Edits to an antibody Fv against an AsnC family transcriptional regulator

The target is an AsnC family transcriptional regulator from Hyphomicrobiales: MKCVFVQLRCVPGKTYEVADEIYKREIASELFSTSGDFDLLMKLYVDDGVDIGKYINDNILDIAGISRSLTTLTFKAF

Starting Fv, with the heavy and light chains each numbered sequentially: VH: QVQLLQSGAELVRPGASVTLSCKASGYIFTAYPFHWVKQTPVRGLDWIGAFYHVRDFAASNQKVKGRAILTADKSSSTAYMELRSLTSEDSAVYYCTRGGGMSGYDVWGTGTTVTVSS VL: DVLMTQTPLSLPVSLGGQASISCRSSQSLVDSSGYNYLEWYLQKPGQSPKLLIYKGSNRASGVPDRFSGSGSGTDFTLKISRVETEDLGVYYCFQSDYEPRTFGGGTKLEIK

In silico complex, binder last:
């Protein structure tokens, strides 16, 4: 499995609703509200051989209330 | 190989408690929540509850509210369900399974038979 | 609780025939994104349940294309073409939209 981080900017007032949908979809291993340019930081795992960009687009980015996203792939844990 | 290995059959008396275990292997244990499902011949499949690593939180069916305690041990990759104050209606096969939401329950344990007998 | 009503309870079919199983939910299972929180499972005798269909219509890995799910919201159908002996068992629909998550009562597929 590959470890991936996704930061989400939400439409004002929609952050909790977006977080609840992420929980219901059972995607996130960890999910936090954050300060700064993004509202949520999510850690998730994607199975090897899966197209990560398509997976995130199809299963996360169609959630109503998301205005921006930034996906960070990881290569090595220290 | 992705597997959920469940503990062995339990024979218990009414009023006692039982703890069932489900050991995960072949995947990252915290990548998915785990769920427990009860099966009887009369009622078929009943969802019991889930443990969500993302919130360190358990939800359970009202039918077992207060009697079912769902926990996880990350160091051993093992899910647990303790069921208290057993009655004959708790006699069933209990399955653990991973994930649900979007992708369905794609991996199931082999089940643990619990028999409650006086 | 969301009531999941399956019909029929027992479904005799001929080998090579076609089967159709209905599942109705007391609440809509589709979200604002069009995602249906509806799954179909098969349990063969003496085995754990196996996922067949998720999101109402998506086949799980390794499931033959003779299984198809359709419907949205409250009404869902599982169709099985060219029924084989390995398809016999009990079929359950399941909703994952509301807590408690609930199964239908099951449909036993058997040979005429």
């Amino acid at each position: 499995m590959k470890c991936v981080f996704v930061q989400l900017r939400c439409v004002p007032g929609k952050t909790y609703e977006v977080a609840d949908e992420i929980y219901k979809r059972e995607i996130a291993s960890e999910l936090f509200s954050t300060s700064g340019d993004f509202d949520l930081l999510m850690k998730l795992y994607v199975d090897d051989g899966v197209d990560i960009g398509k997976y995130i687009n199809d299963n996360i980015l169609d959630i109503a209330g998301i205005s921006r996203s930034l996906t960070t792939l990881t290569f090595k844990a220290f | 190989q992705v597997q959920l290995l469940q503990s062995g059959a339990e024979l218990v008396r009414p009023g006692a408690s039982v703890t069932l275990s489900c050991k995960a292997s072949g995947y990252i244990f915290t990548a998915y929540p785990f769920h427990w499902v009860k099966q009887t011949p009369v009622r078929g499949l009943d969802w019991i509850g889930a443990f969500y690593h993302v919130r360190d939180f358990a939800a359970s069916n009202q039918k077992v509210k207060g009697r079912a305690i769902l926990t996880a041990d990350k160091s051993s990759s093992t899910a647990y369900m303790e069921l208290r104050s057993l009655t004959s209606e708790d006699s069933a096969v209990y399955y653990c399974t991973r994930g649900g939401g979007m992708s369905g329950y794609d991996v199931w344990g082999t089940g643990t038979t619990v028999t409650v007998s006086s | 609780d969301v009531l999941m009503t399956q019909t029929p309870l027992s479904l005799p079919v001929s080998l090579g025939g076609q089967a159709s199983i209905s599942c109705r939910s007391s609440q809509s299972l589709v979200d604002s994104s069009g995602y249906n929180y509806l799954e179909w499972y098969l349990q063969k005798p003496g085995q754990s349940p196996k996922l067949l269909i998720y999101k109402g219509s998506n086949r799980a890995s390794g499931v033959p294309d003779r299984f198809s799910g359709s419907g949205s919201g409250t009404d869902f159908t599982l169709k099985i073409s060219r029924v084989e002996t390995e398809d016999l068992g009990v079929y359950y629909c399941f909703q994952s939209d509301y807590e408690p998550r609930t199964f239908g009562g099951g449909t036993k597929l058997e040979i005429k």

All structures and binding effects here are computed predictions, and experiments might show otherwise.

(1) Introducing heavy Y32K and M102F improves predicted binding, and this mutant becomes the current lead. Heavy Met102 lay against target Arg25, Ile27 and Asn59. Phenylalanine keeps the Arg25 and Asn59 packing and adds a hydrogen bond between its backbone and that of Arg25. The rigid ring may steady CDR-H3 enough to offset two losses: heavy Lys32 leaves target Met1, and light Tyr35 stops packing against target Arg25.

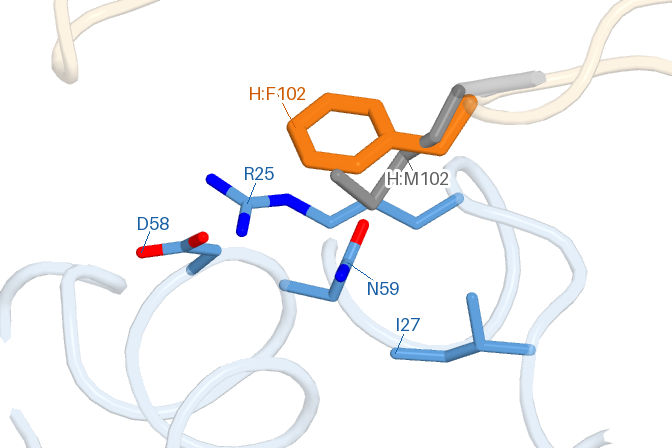
Heavy M102F beside target Arg25, Ile27, Asp58 and Asn59, with the old side chain gray, the new one orange and target residues blue. Dashes in these pictures mark polar contacts in a single prediction; the text follows the consensus of the predictions, so the two can differ.

(2) With heavy R98P, G100S and G101V in place, the target is predicted to be engaged about as well as by the current lead, which is retained. These positions make little contact before or after. Elsewhere, gains such as a hydrogen bond from heavy Ser103 to target Asp47 may balance losses that include the backbone bond of heavy Phe102.

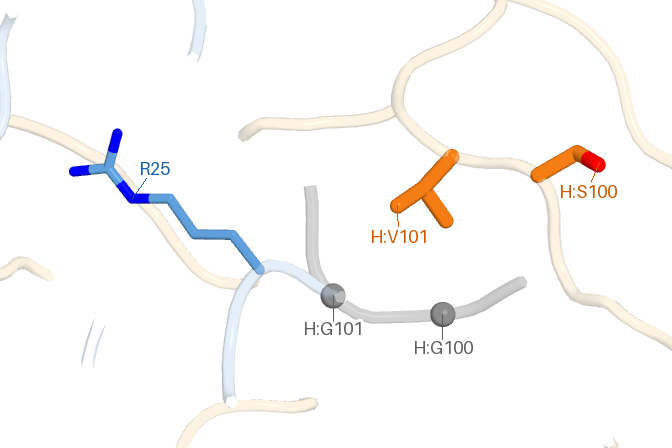
Heavy G101V and G100S near target Arg25, with the old binder laid onto the new pose.

(3) The mutant carrying heavy Y27I, I28W and A31K is predicted to bind far worse than the current lead. Heavy Ile28 and Ala31 had rested against target Met1 and Tyr45. Tryptophan and lysine may be too large for that patch, but the mutant cannot be placed reliably on the target, so its contacts are unknown.

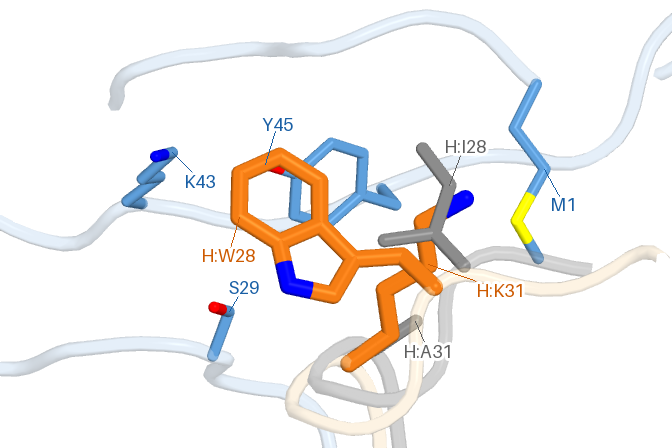
Heavy A31K and I28W with target Met1, Ser29, Lys43 and Tyr45.

(4) Heavy I28F with R55S seems to hurt predicted binding. Heavy Phe28 covers target Met1 and Tyr45 as isoleucine did, whereas heavy Ser55 scarcely reaches target Tyr23. Losing the long arginine side chain that lay against this ring is a plausible cause, although the phenylalanine may also contribute.

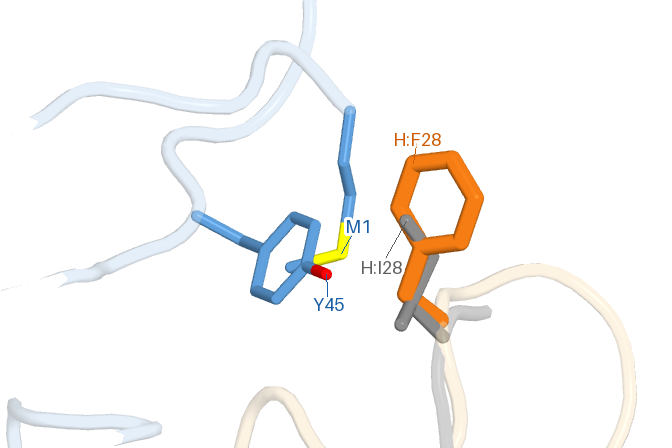
Heavy I28F with target Met1 and Tyr45.

(5) Engineered into the current lead, heavy Y27N and G99R with light D31W greatly loosen predicted binding. The two heavy positions had made only marginal contact. Light Asp31 sat near the like charge of target Glu21 but formed a salt bridge with target Arg25, which tryptophan cannot do. No dependable pose emerges to show which edit matters.

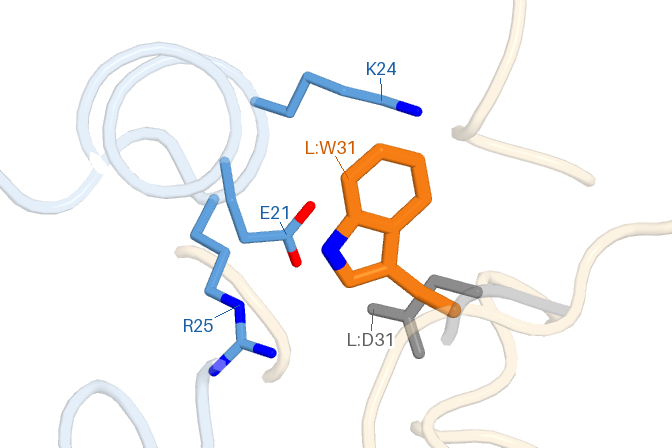
Light D31W with target Glu21, Lys24 and Arg25.

(6) For heavy P33A with light R101K, predicted affinity is improved, and both edits are carried forward. Heavy Pro33 packed against target Glu26, and light Arg101 formed a salt bridge with it. Their replacements only graze that residue in this model, although lysine preserves the complementary charge. The contacts do not explain the gain.

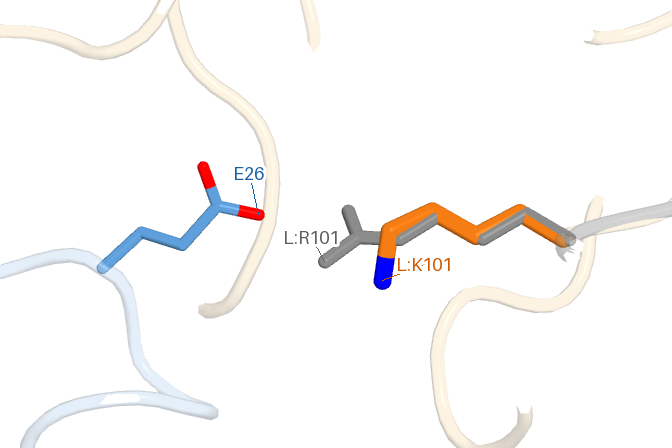
Light R101K with target Glu26.

(7) Introducing heavy F34I with light Y35I and D97L improves predicted binding, making this mutant the current lead. Light Leu97 gives up the aspartate's salt bridge to target Lys24, light position 35 stays at the fringe of target Arg25 and Asp62, and heavy position 34 has no lasting contact either way. Hydrogen bonds from heavy Phe102 to target Arg25 and from light Lys55 to target Asn59 also disappear, leaving the improvement unexplained.

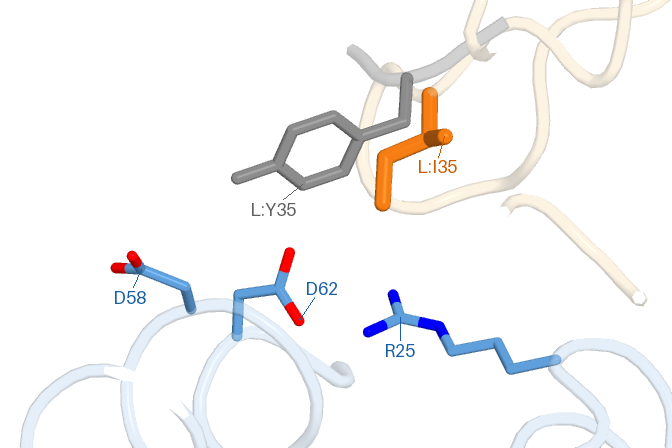
Light Y35I with target Arg25, Asp58 and Asp62.

(8) With heavy Y27F and A31G in place, modelled engagement is worse than for the current lead. Heavy position 27 only brushes target Met1 with either ring. Heavy Gly31, however, lacks the methyl group that sat against target Met1 and Tyr45, suggesting that this small nonpolar contact is useful.

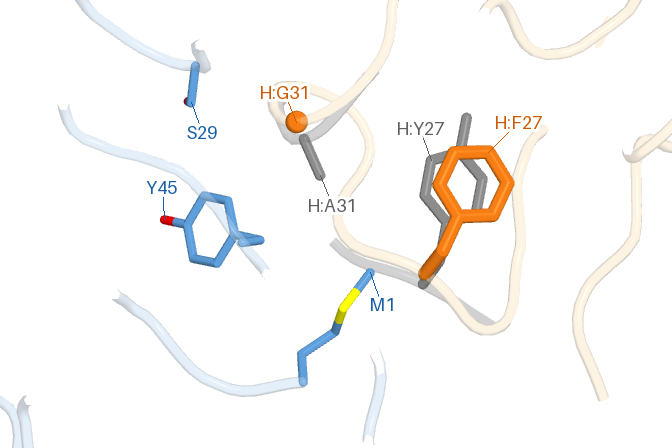
Heavy A31G and Y27F with target Met1, Ser29 and Tyr45.

(9) The mutant with heavy I28N and F102L is predicted to underperform the current lead. Heavy Asn28 stays against target Tyr45 and hydrogen bonds to it, but loses target Met1. Heavy Leu102 keeps both of phenylalanine's packing partners and regains the backbone bond to target Arg25. The new polar bonds apparently do not repay the reduced nonpolar surface.

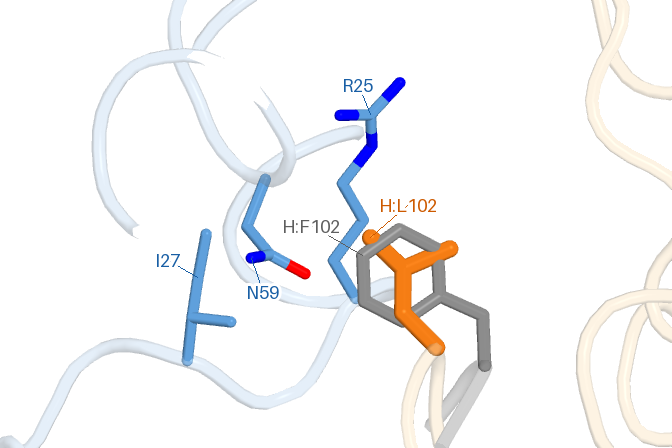
Heavy F102L with target Arg25, Ile27 and Asn59.

(10) Heavy Y52K with F102A appears to hurt predicted binding severely. Heavy Lys52 keeps tyrosine's contact with target Glu26, adds a salt bridge to it and reaches target Tyr23. Heavy Ala102 is too short to pack against target Arg25 and Asn59. Removing both aromatic rings probably costs more than charge pairing returns.

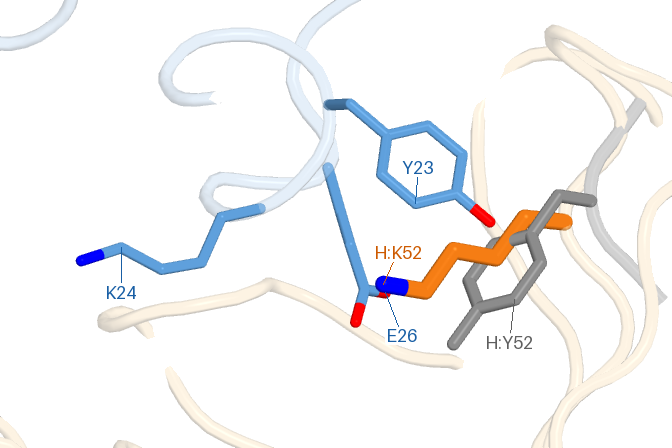
Heavy Y52K with target Tyr23, Lys24 and Glu26.

(11) Built into the current lead, heavy A31P and Y52R with light L97F sharply weaken computed binding. Heavy Arg52 trades packing against target Glu26 for a salt bridge and bonds to target Tyr23, while light Phe97 closes on target Lys24. However, heavy Pro31 loses target Met1, and heavy Thr30 loses its backbone hydrogen bond to target Ser29, perhaps because proline distorts CDR-H1.

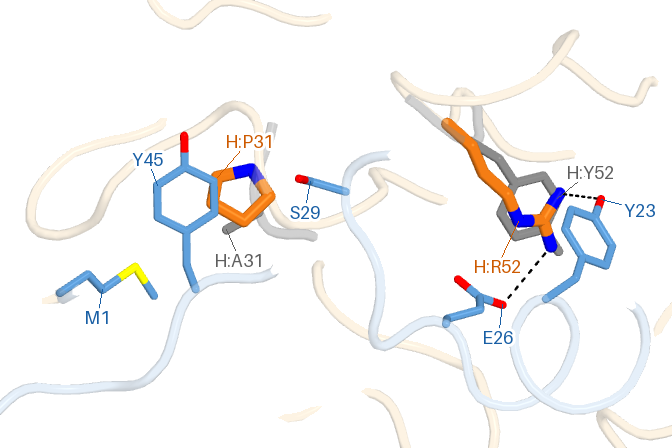
Heavy A31P and Y52R with target Met1, Tyr23, Glu26, Ser29 and Tyr45.

(12) For heavy K32A with light Y37N, predicted affinity is heavily compromised. Heavy Lys32 had only a glancing contact with target Met1 to lose. Light Tyr37 hydrogen bonded to target Glu21, and the shorter asparagine makes no stable contact, so the lost reach of the tyrosine hydroxyl is the likelier cause.

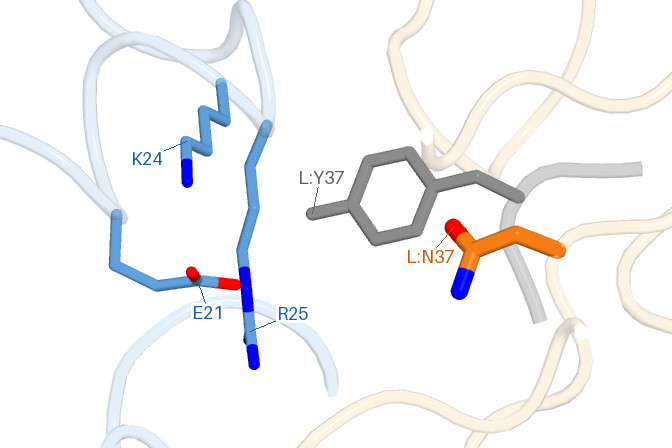
Light Y37N with target Glu21, Lys24 and Arg25.

(13) Introducing heavy V54M and F102N brings a decline in predicted binding. Heavy Met54 keeps valine's contacts with target Tyr23, Ala28, Ser29 and Glu30 and extends to Leu31. Heavy Asn102 hydrogen bonds to target Asn59 and the Arg25 backbone but no longer packs against Asn59. This surface may prefer a ring to an amide, though the larger methionine could share responsibility.

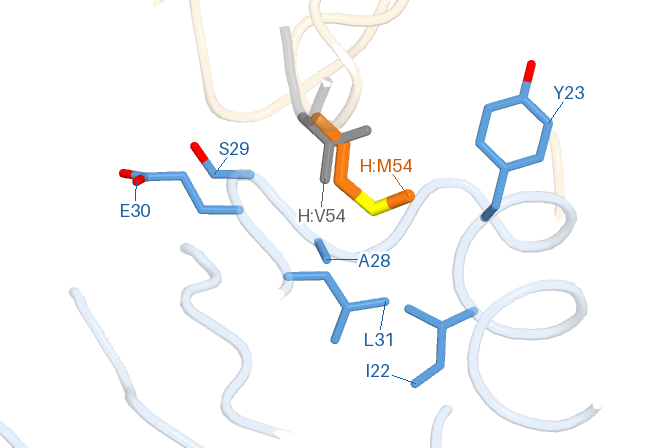
Heavy V54M with target Ile22, Tyr23, Ala28, Ser29, Glu30 and Leu31.

(14) With heavy G99R and F102L in place, the target is predicted to be held less well than by the current lead. Heavy Arg99 turns a faint contact with target Glu26 into a salt bridge, and heavy Leu102 keeps phenylalanine's partners. Backbone hydrogen bonds from heavy Gly101 to target Glu26 and from heavy Thr30 to target Ser29 are lost, possibly as the loops make room for arginine.

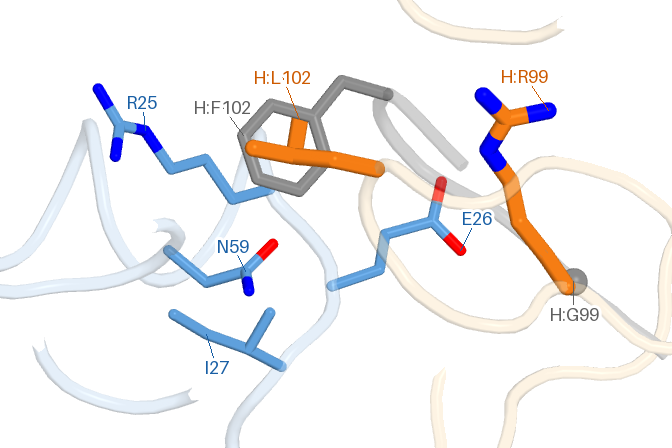
Heavy F102L and G99R with target Arg25, Glu26, Ile27 and Asn59.

(15) The mutant bearing heavy A31W and light D31R falls far below the current lead in predicted binding. Light Arg31 escapes the aspartate's like-charge pairing with target Glu21 and engages target Asp58 and Asp62. The binder sits differently, however, and heavy Trp31 holds neither target Met1 nor Tyr45, consistent with too much bulk at that position.

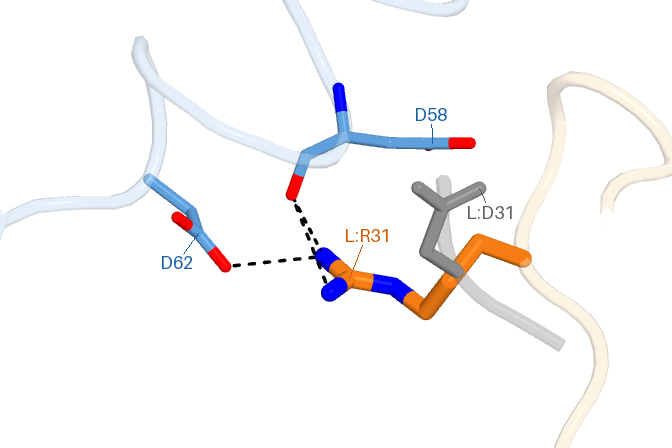
Light D31R near target Asp58 and Asp62, with the old binder laid onto the new pose.

(16) Heavy Y52H with H53L seems to do great harm to modelled binding. The smaller ring of heavy His52 hardly meets target Glu26, and heavy Leu53 loses a slight contact with target Ser29. Neighbouring heavy Val54 also comes away from target Tyr23 and Ala28, suggesting that CDR-H2 is less well seated.

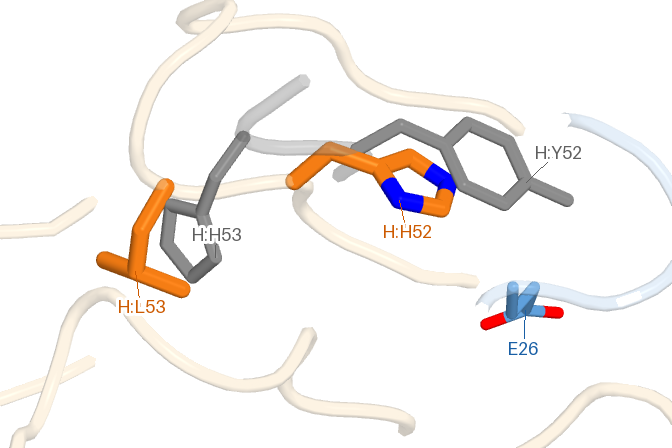
Heavy Y52H and H53L with target Glu26.

(17) Engineered into the current lead, heavy Y27N and light L97V loosen predicted binding by a wide margin. Heavy Asn27 and light Val97 pack against target Met1 and Lys24, respectively, where their predecessors made little contact. Heavy Asp106 now lies near target Asp47 and may be repelled, but the contacts do not account well for so large a loss.

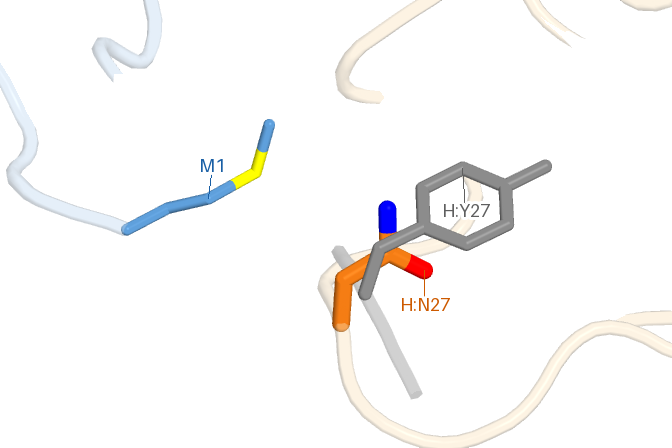
Heavy Y27N with target Met1.

The best design overall is mutant 7, which is predicted to bind far better than the start and has a confidently modelled interface. It carries heavy Y32K, P33A, F34I and M102F, and light Y35I, D97L and R101K.

Final sequence: VH: QVQLLQSGAELVRPGASVTLSCKASGYIFTAKAIHWVKQTPVRGLDWIGAFYHVRDFAASNQKVKGRAILTADKSSSTAYMELRSLTSEDSAVYYCTRGGGFSGYDVWGTGTTVTVSS VL: DVLMTQTPLSLPVSLGGQASISCRSSQSLVDSSGINYLEWYLQKPGQSPKLLIYKGSNRASGVPDRFSGSGSGTDFTLKISRVETEDLGVYYCFQSLYEPKTFGGGTKLEIK

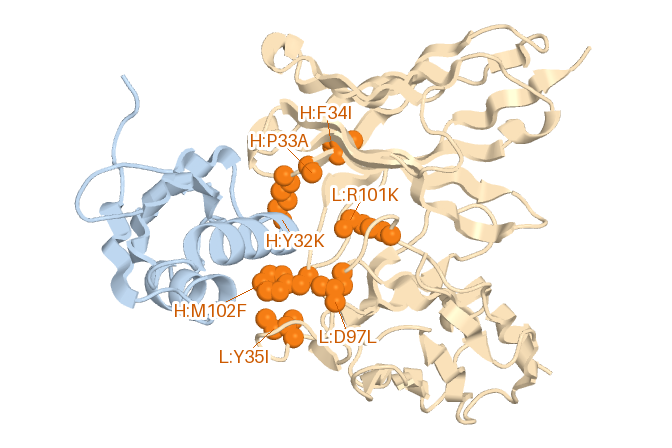
The final complex, with the target pale blue, the binder pale orange and side chains that differ from the start as orange spheres.

Because every mutant combines edits, preferences at single positions are inferences. The predictions favor aromatic rings at heavy Phe102, against target Arg25 and Asn59, and at heavy Tyr52, against target Glu26. They favor modest nonpolar side chains at heavy Ile28 and Ala31 for target Met1 and Tyr45, and at heavy Val54 for target Tyr23 and the Ala28 to Glu30 stretch, with the long heavy Arg55 also against Tyr23.

Among polar contacts, the favored design meets target Glu26 with heavy His35, the heavy Gly101 backbone and light Lys101, which forms a salt bridge in the final model. Light Tyr37 hydrogen bonds to target Glu21, light Ser33 to target Arg25, and the heavy Thr30 backbone to target Ser29. The predictions argue against glycine, proline or bulky residues at heavy position 31, and against replacing heavy Tyr27, Tyr52 or Phe102 or light Tyr37. They also discourage adding salt bridges at the expense of existing packing or backbone hydrogen bonds.